Biochemist: The binder covers a largely hydrophobic surface of strands and flanking loops on sulfate adenylyltransferase subunit 1 from Burkholderiales.

The target sequence is: MRLAGEVVDVVEAGQSAGVVLDRQLDVSRGDWISTPSTIHETQRFSATLAWLDTEPAVVGRKYWVRHGNRWVQARITAIESRLDIHTLEAIDANQLAVNEIGHVIVETQQALPVESYQSNRVGGSLIIVDPATNRTSGALLVKGAA

The starting 75-residue minibinder is: GEEPEEDDDRKFTPEEIIELAMEYAEESYEEGVPEDEPDDTADILAELNKNSPSPISKKFVKAFFKIALEMLQSQ

Modelled complex:
Amino acid sequence: MRLAGEVVDVVEAGQSAGVVLDRQLDVSRGDWISTPSTIHETQRFSATLAWLDTEPAVVGRKYWVRHGNRWVQARITAIESRLDIHTLEAIDANQLAVNEIGHVIVETQQALPVESYQSNRVGGSLIIVDPATNRTSGALLVKGAA
Amino acid sequence: GEEPEEDDDRKFTPEEIIELAMEYAEESYEEGVPEDEPDDTADILAELNKNSPSPISKKFVKAFFKIALEMLQSQ
């Protein structure tokens, strides 16, 4: 199967749009099935946000988040802290700039069956995308329901 | 003296991201890090590096991985 080269990077333009991905569904390797933790749909959760967009992450701006193969609108409703990248201690902040990591509260337009990252590393991670550019602005690791 | 090395702010290849994540995981392996931890976190980092508009620093990669590990271990 590795006949074709792997992905070639060049792409762009989101035409592989067909987000795809029954395969991604499958990537969880069946882990969905027997997780003992409580799977709970929620529209509001606490998370660690790692940010890589040149536009800072700010409260109230609309984003897309992806959980599994679902895309949902979301907003950051609070930035609780930024982490000092050397010490990982929390520092007050009202935005996250590029290459910054912090703790945030996220609200989504539809309930999602997110789990904490501790309980399920796949079900507890999301990517966050700027709808104006369709580029990946960061990732969220779920801490728990807020 | 060991001076902290300088930050490396650039786009990393997917292999470099995995290498950085594995470097951190190897330092933590004997503490019971789950066997699949490097794969899951490295996949997130690789997607961020490939699809984000900005380069990722080495410090960012290591901090993200350290935070992910702490989340898995905290009670």

Structural biologist: Every structure and effect described here is computed, not measured.

Biochemist: In the binder, loop residue E37 forms a salt bridge with target R121, and A68 in helix 4 rests on target Y117. What's the likely effect of E37I+A68W?

Structural biologist: Likely a loss in binding, with no reliable pose. Isoleucine cannot keep the salt bridge, and tryptophan may crowd Y117. Either could be responsible.

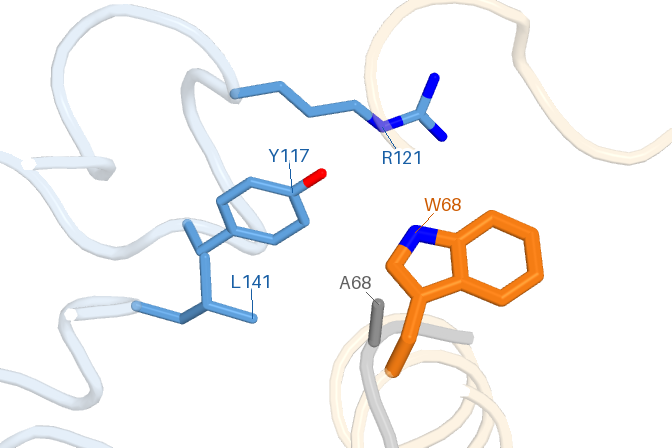
A68W near target Y117, R121 and L141, with the old side chain gray, the new one orange and target residues blue. Dashes in these pictures mark polar contacts in a single prediction; the text follows the consensus of the predictions, so the two can differ.

Biochemist: E47 in helix 3 pairs with target R66 and touches I127, while I67 in helix 4 nestles among target T48, L83, L88 and I101. With E47A+I67M, does the binder become less sticky?

Structural biologist: Yes, it is predicted to be less sticky, and its placement becomes uncertain. Alanine gives up the charge pair, and flexible methionine may fit that hydrophobic patch less snugly.

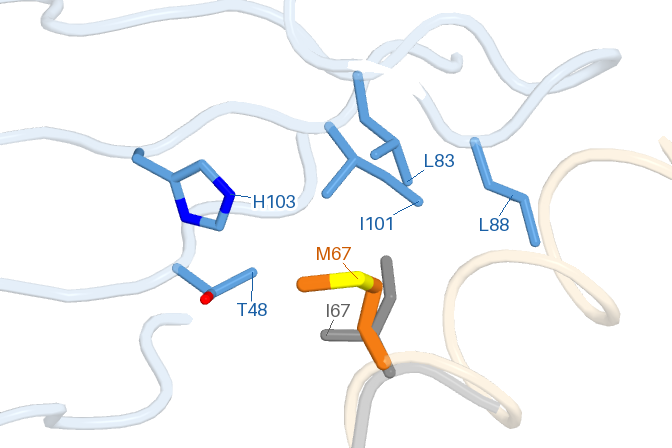
I67M beside target T48, L83, L88 and I101.

Biochemist: The backbone of P55, early in helix 4, hydrogen-bonds to target N99, and A68 meets target Y117. Tell me what P55E+A68F does to affinity.

Structural biologist: It lowers predicted affinity sharply, leaving no convincing pose. Losing proline may loosen the start of the helix, or the added ring may lack room.

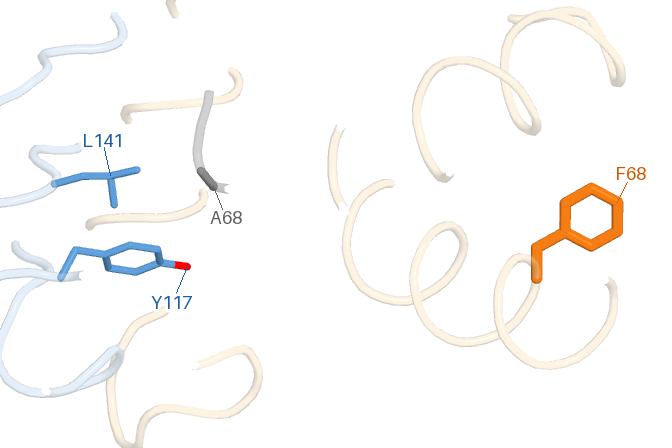
A68F overlaid on the earlier pose, with target Y117 and L141.

Biochemist: F64 in helix 4 lies on target A50 and L141, one turn from A68 and its contact with target Y117. Is F64Y+A68S likely to make the binder stickier?

Structural biologist: No, likely less sticky, with no dependable placement. Both replacements add a hydroxyl, which may be costly to bury against nonpolar surface.

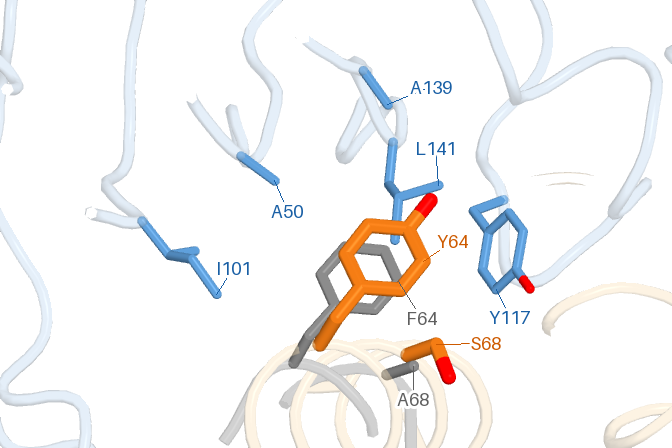
F64Y+A68S with target A50, Y117 and L141.

Biochemist: M71 in helix 4 reaches target Y117, L141 and K143, and E47 pairs with target R66. What is the net effect of E47R+M71L?

Structural biologist: A predicted net loss, and the pose is unresolved. Arginine would face another positive charge, while leucine may lack methionine's reach.

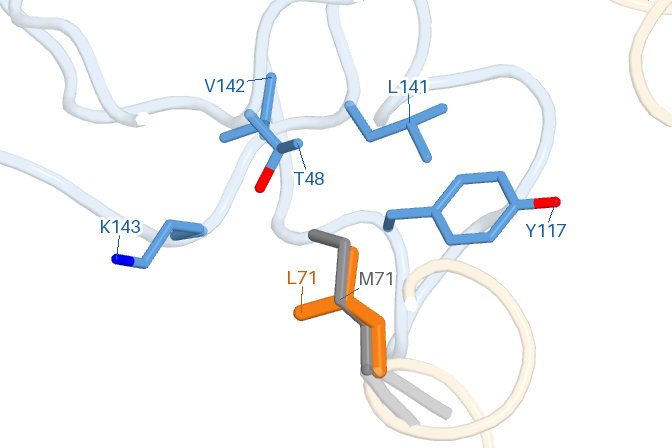
M71L among target T48, Y117, L141 and K143.

Biochemist: Loop residue D36 grazes target R121. In helix 4, I56 touches target L52, and F64 covers target A50 and L141. What's the likely effect of D36E+I56L+F64L?

Structural biologist: The predicted effect is a loss in binding, without a trustworthy pose. The first two replacements are conservative, so I suspect the lost aromatic ring, though its effect is not isolated.

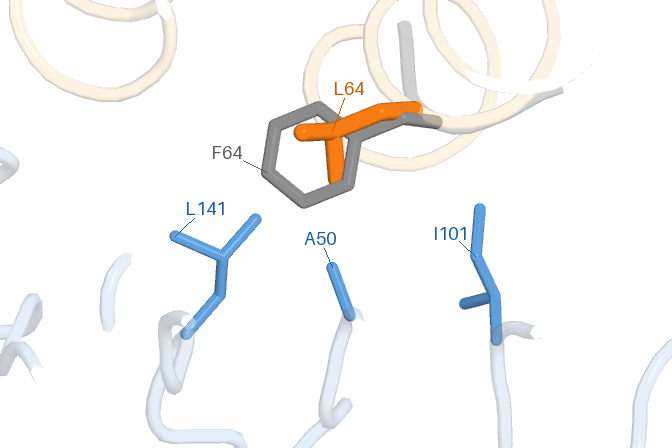
F64L with target A50, I101 and L141.

Biochemist: Loop residue S52 sits against the target's L52, and E70 in helix 4 just brushes target L88. Does S52N+E70K make the binder less sticky?

Structural biologist: No, it is predicted to become stickier, so this is the best design so far. Neither new side chain holds a steady target contact, but the binder shifts. Its P14 and I18 now meet target L52, and its E15 meets target T136, while its D40 and T41 release target R121 and Y117. The benefit seems indirect, perhaps from bringing helix 2 onto the surface.

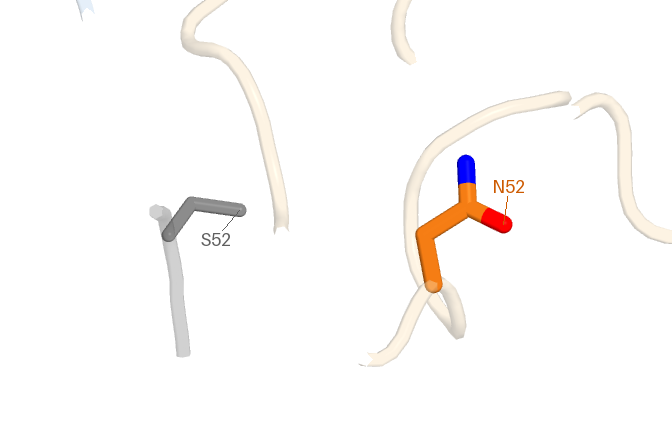
S52N, with the old binder overlaid on the new pose.

Biochemist: With those two retained, F60 in helix 4 contacts target A50, L52, N99, E100 and I101, and I67 contacts target L83, L88 and I101. What does F60L+I67S do to affinity?

Structural biologist: Predicted affinity falls steeply, and no clear pose emerges. Shrinking both side chains, and making one polar, probably leaves two hydrophobic patches poorly covered.

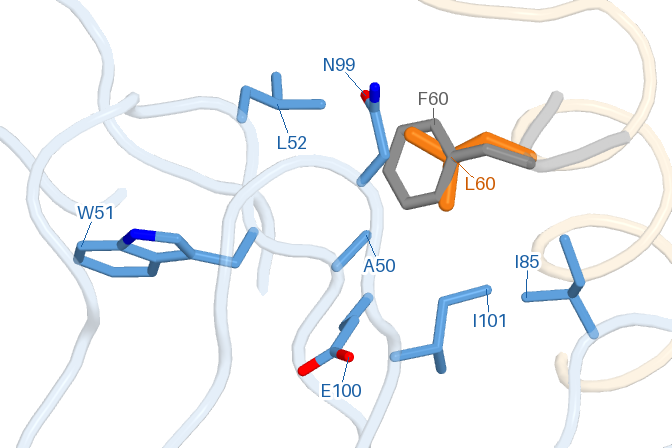
F60L with target A50, L52, N99 and I101.

Biochemist: E15 in helix 2 hydrogen-bonds to target T136. In helix 4, K59 touches target I85 and H86, and L72 touches target Y117 and R121. Is E15Y+K59L+L72F likely to be stickier?

Structural biologist: No, likely far less sticky. The binder's Y15 only skims target I127, its L59 keeps just H86, and its F72 keeps both partners. The pose moves, pulling binder P14 and I18 off target L52. Losing the T136 hydrogen bond may help unseat helix 2.

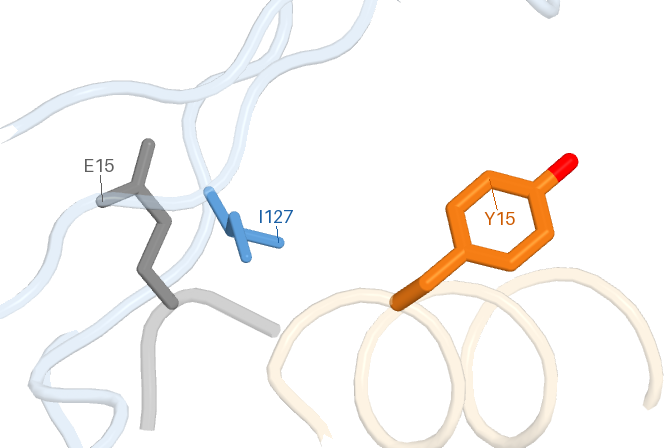
E15Y near target I127, with the old binder overlaid on the new pose.

Biochemist: F60 fills the patch around target A50, L52 and I101, whereas K66, on the same helix, has no steady partner. What is the net effect of F60V+K66M?

Structural biologist: A large predicted loss, with no credible pose. Valine is probably too small to stand in for the ring, although K66M may contribute.

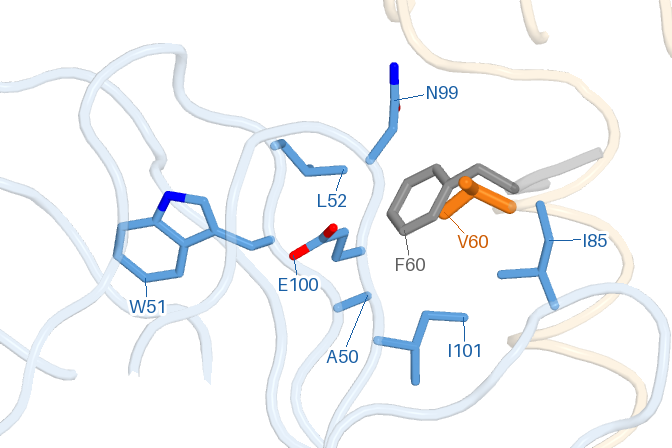
F60V with target A50, L52, N99 and I101.

Biochemist: E19 in helix 2 scarcely reaches target R66. F60 and F64 share target A50 and I101, with F60 also on L52 and F64 on L141. What's the likely effect of E19I+F60M+F64M?

Structural biologist: Likely a loss in binding. The binder's I19 finds no steady partner. The methionines keep most contacts, but M60 misses target L52. Flat, rigid rings may cover this surface better than flexible chains.

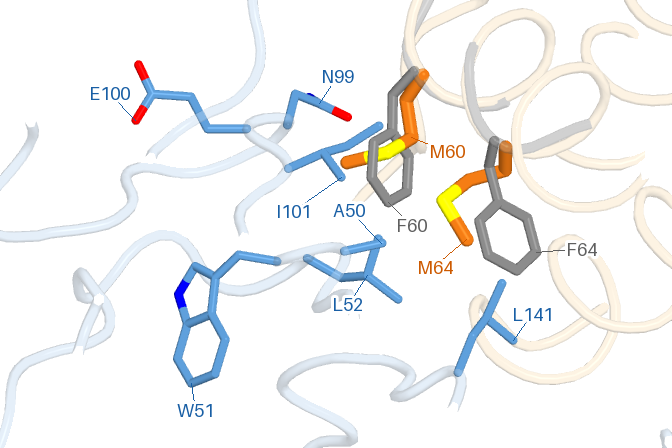
F60M+F64M with target A50, L52, I101 and L141, the old binder overlaid on the new pose.

Biochemist: E30 in helix 2 has no lasting target contact, and K59 lies against target I85 and H86. With E30D+K59D, does the binder become less sticky?

Structural biologist: No, the prediction is stickier, making this the best design so far. The binder's D30 forms a salt bridge with target R121, and its D59 still touches H86. Binder E26 gains a hydrogen bond to target Y117, as binder A68 loses touch with that ring. These polar links plausibly secure helix 2, though the two replacements cannot be separated.

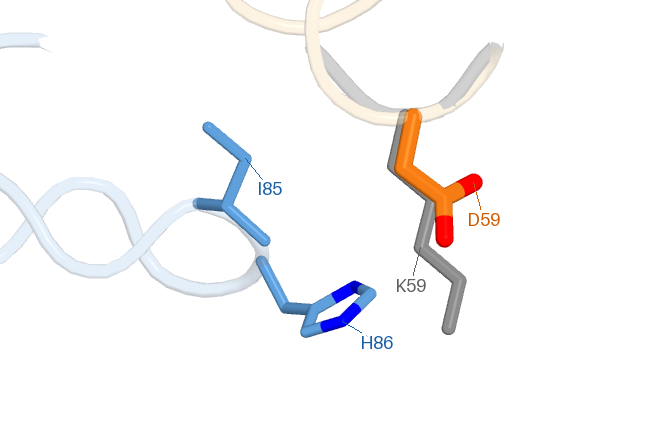
K59D beside target I85 and H86.

Biochemist: Keeping both aspartates, consider helix 2, where E19 has no steady contact and Y29 grazes target R121. Tell me what E19Y+Y29R does to affinity.

Structural biologist: It greatly lowers predicted affinity. Neither new residue engages the target, and the pose shifts. Binder D30 loses its salt bridge, and binder E26 no longer packs against target Y117 or R121. Y29 may have helped position this part of the helix.

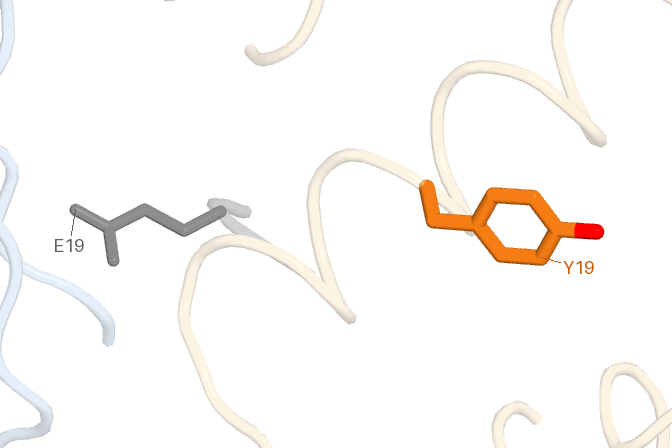
E19Y, with the old binder overlaid on the new pose.

Biochemist: P55 now touches target T54 and V98 and keeps its backbone bond to target N99, while D59 touches target H86. Is P55D+D59W likely to make the binder stickier?

Structural biologist: No, likely much less sticky, with no settled pose. As with P55E, an acid displaces a rigid, nonpolar ring, which may matter, but bulky tryptophan could also interfere.

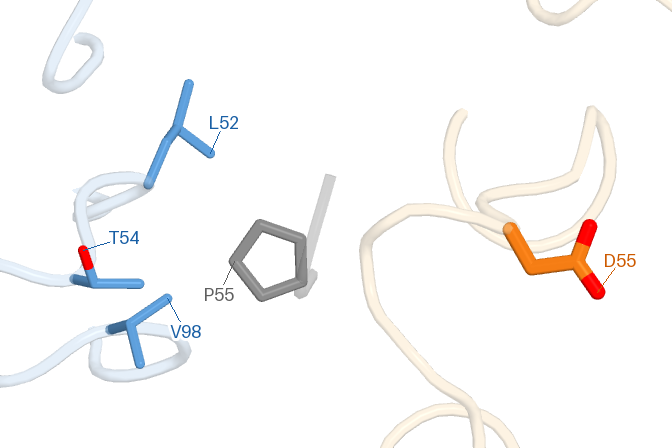
P55D overlaid on the earlier pose, with target L52, T54 and V98.

Biochemist: Y29 brushes target R121. In the binder's tail, S74 makes a backbone hydrogen bond to target Q118, which Q75 lightly touches. What is the net effect of Y29E+S74E+Q75T?

Structural biologist: A large net loss is predicted. The tail contacts survive, but binder E29 has no steady partner and the pose changes. Binder I18 slides from target L52 to Y117 and L141, and binder E26 loses Y117. With either charge at position 29 accompanying a loss, the tyrosine itself may matter.

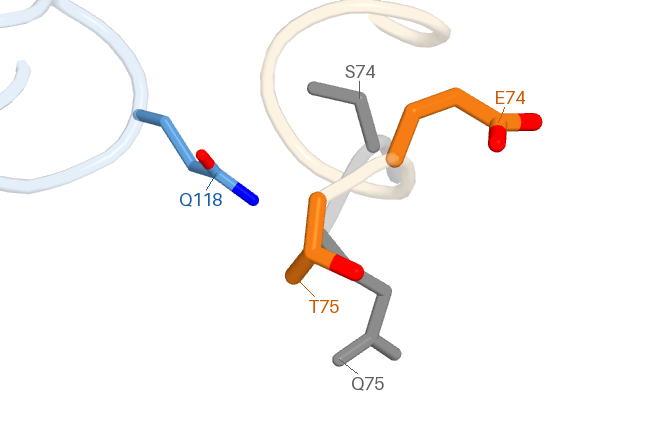
S74E+Q75T beside target Q118.

Biochemist: D7 in helix 1 has no steady contact. In helix 4, I56 touches target L52, and S57 makes a backbone hydrogen bond to target N99. What's the likely effect of D7L+I56M+S57E?

Structural biologist: Likely a gain in binding, giving the best design so far. The binder's M56 packs against target N99, while its L7 and E57 have no steady partners and its P55 loses the bond to N99. Binder P14 adds target T136, and binder I18 adds target G138 and A139. Closer seating of helix 2 may outweigh the lost bonds, but no single replacement can be credited.

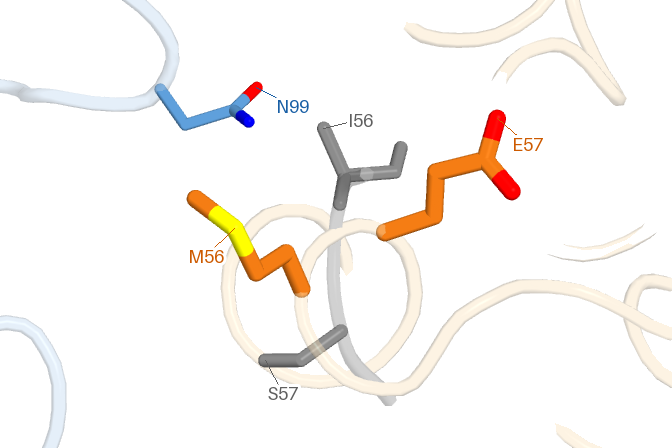
I56M+S57E near target N99, with the old binder overlaid on the new pose.

Biochemist: Those three carry forward. K66 now rests on target L88, and S74 keeps its backbone bond to target Q118. Does K66R+S74A make the binder less sticky?

Structural biologist: No, it is predicted to be about equally sticky, so it is not kept. Binder R66 still rests on L88, presumably through its similar long stem. Binder A74 only grazes Q118, suggesting that the hydrogen bond adds little.

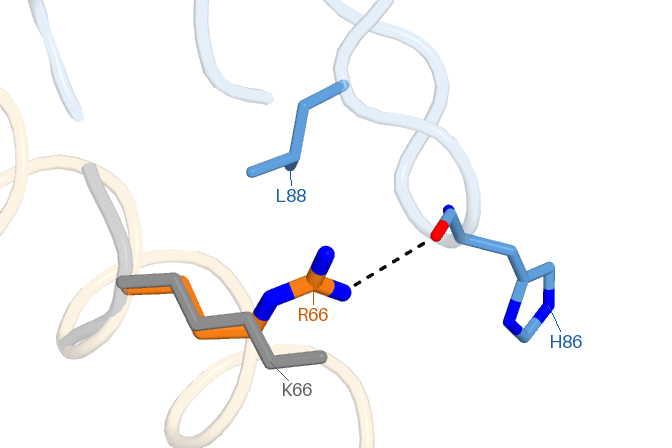
K66R with target H86 and L88.

Biochemist: I18 covers target L52, G138 and A139, and I67 meets target L83, L88 and I101. What does I18L+I67V do to affinity?

Structural biologist: It lowers predicted affinity markedly, and the pose becomes unreliable. Leucine moves a branch and valine removes a carbon, so at least one site probably demands a close fit.

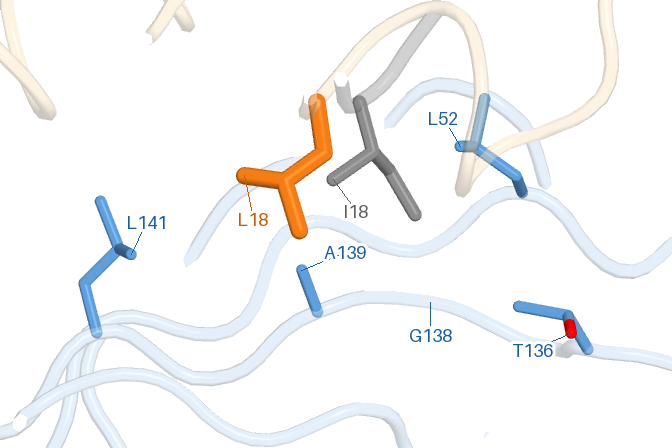
I18L overlaid on the earlier pose, with target L52, G138 and A139.

Biochemist: Which design comes out best overall?

Structural biologist: The one carrying D7L+E30D+S52N+I56M+S57E+K59D+E70K. It has a confidently modelled interface and far better predicted binding than the start.

Its sequence is: GEEPEELDDRKFTPEEIIELAMEYAEESYDEGVPEDEPDDTADILAELNKNNPSPMEKDFVKAFFKIALKMLQSQ

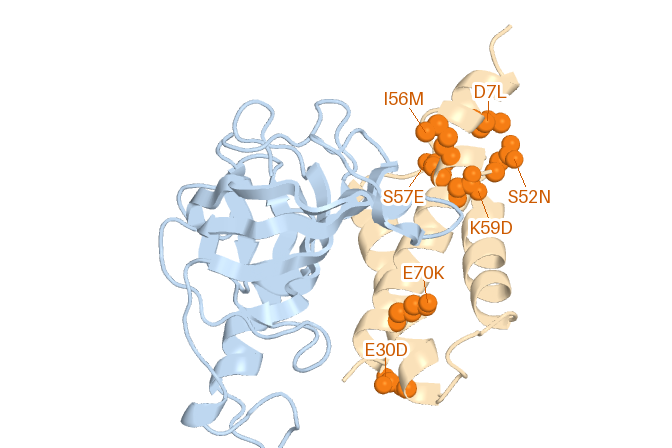
The final complex, with the target pale blue, the binder pale orange and side chains that differ from the start as orange spheres.

Biochemist: What does this target want from a binder?

Structural biologist: The predictions favor two helices presenting closely fitted hydrophobic side chains. On the binder's helix 4, that means aromatic F60 and F64 over target A50, L52, I101 and L141, branched I67 against target L83 and L88, and long M71 reaching target Y117 and L141. On helix 2, nonpolar P14, I18 and M22 cover the stretch from target L52 to L141.

They also favor binder acids at the rim: E15 for target T136, E26 for target Y117 and D30 for target R121. Avoid shrinking or adding polarity to the hydrophobic anchors, putting large rings at binder position 68, or charging positions 29 and 55. Since replacements always come in groups, each of these preferences remains an inference.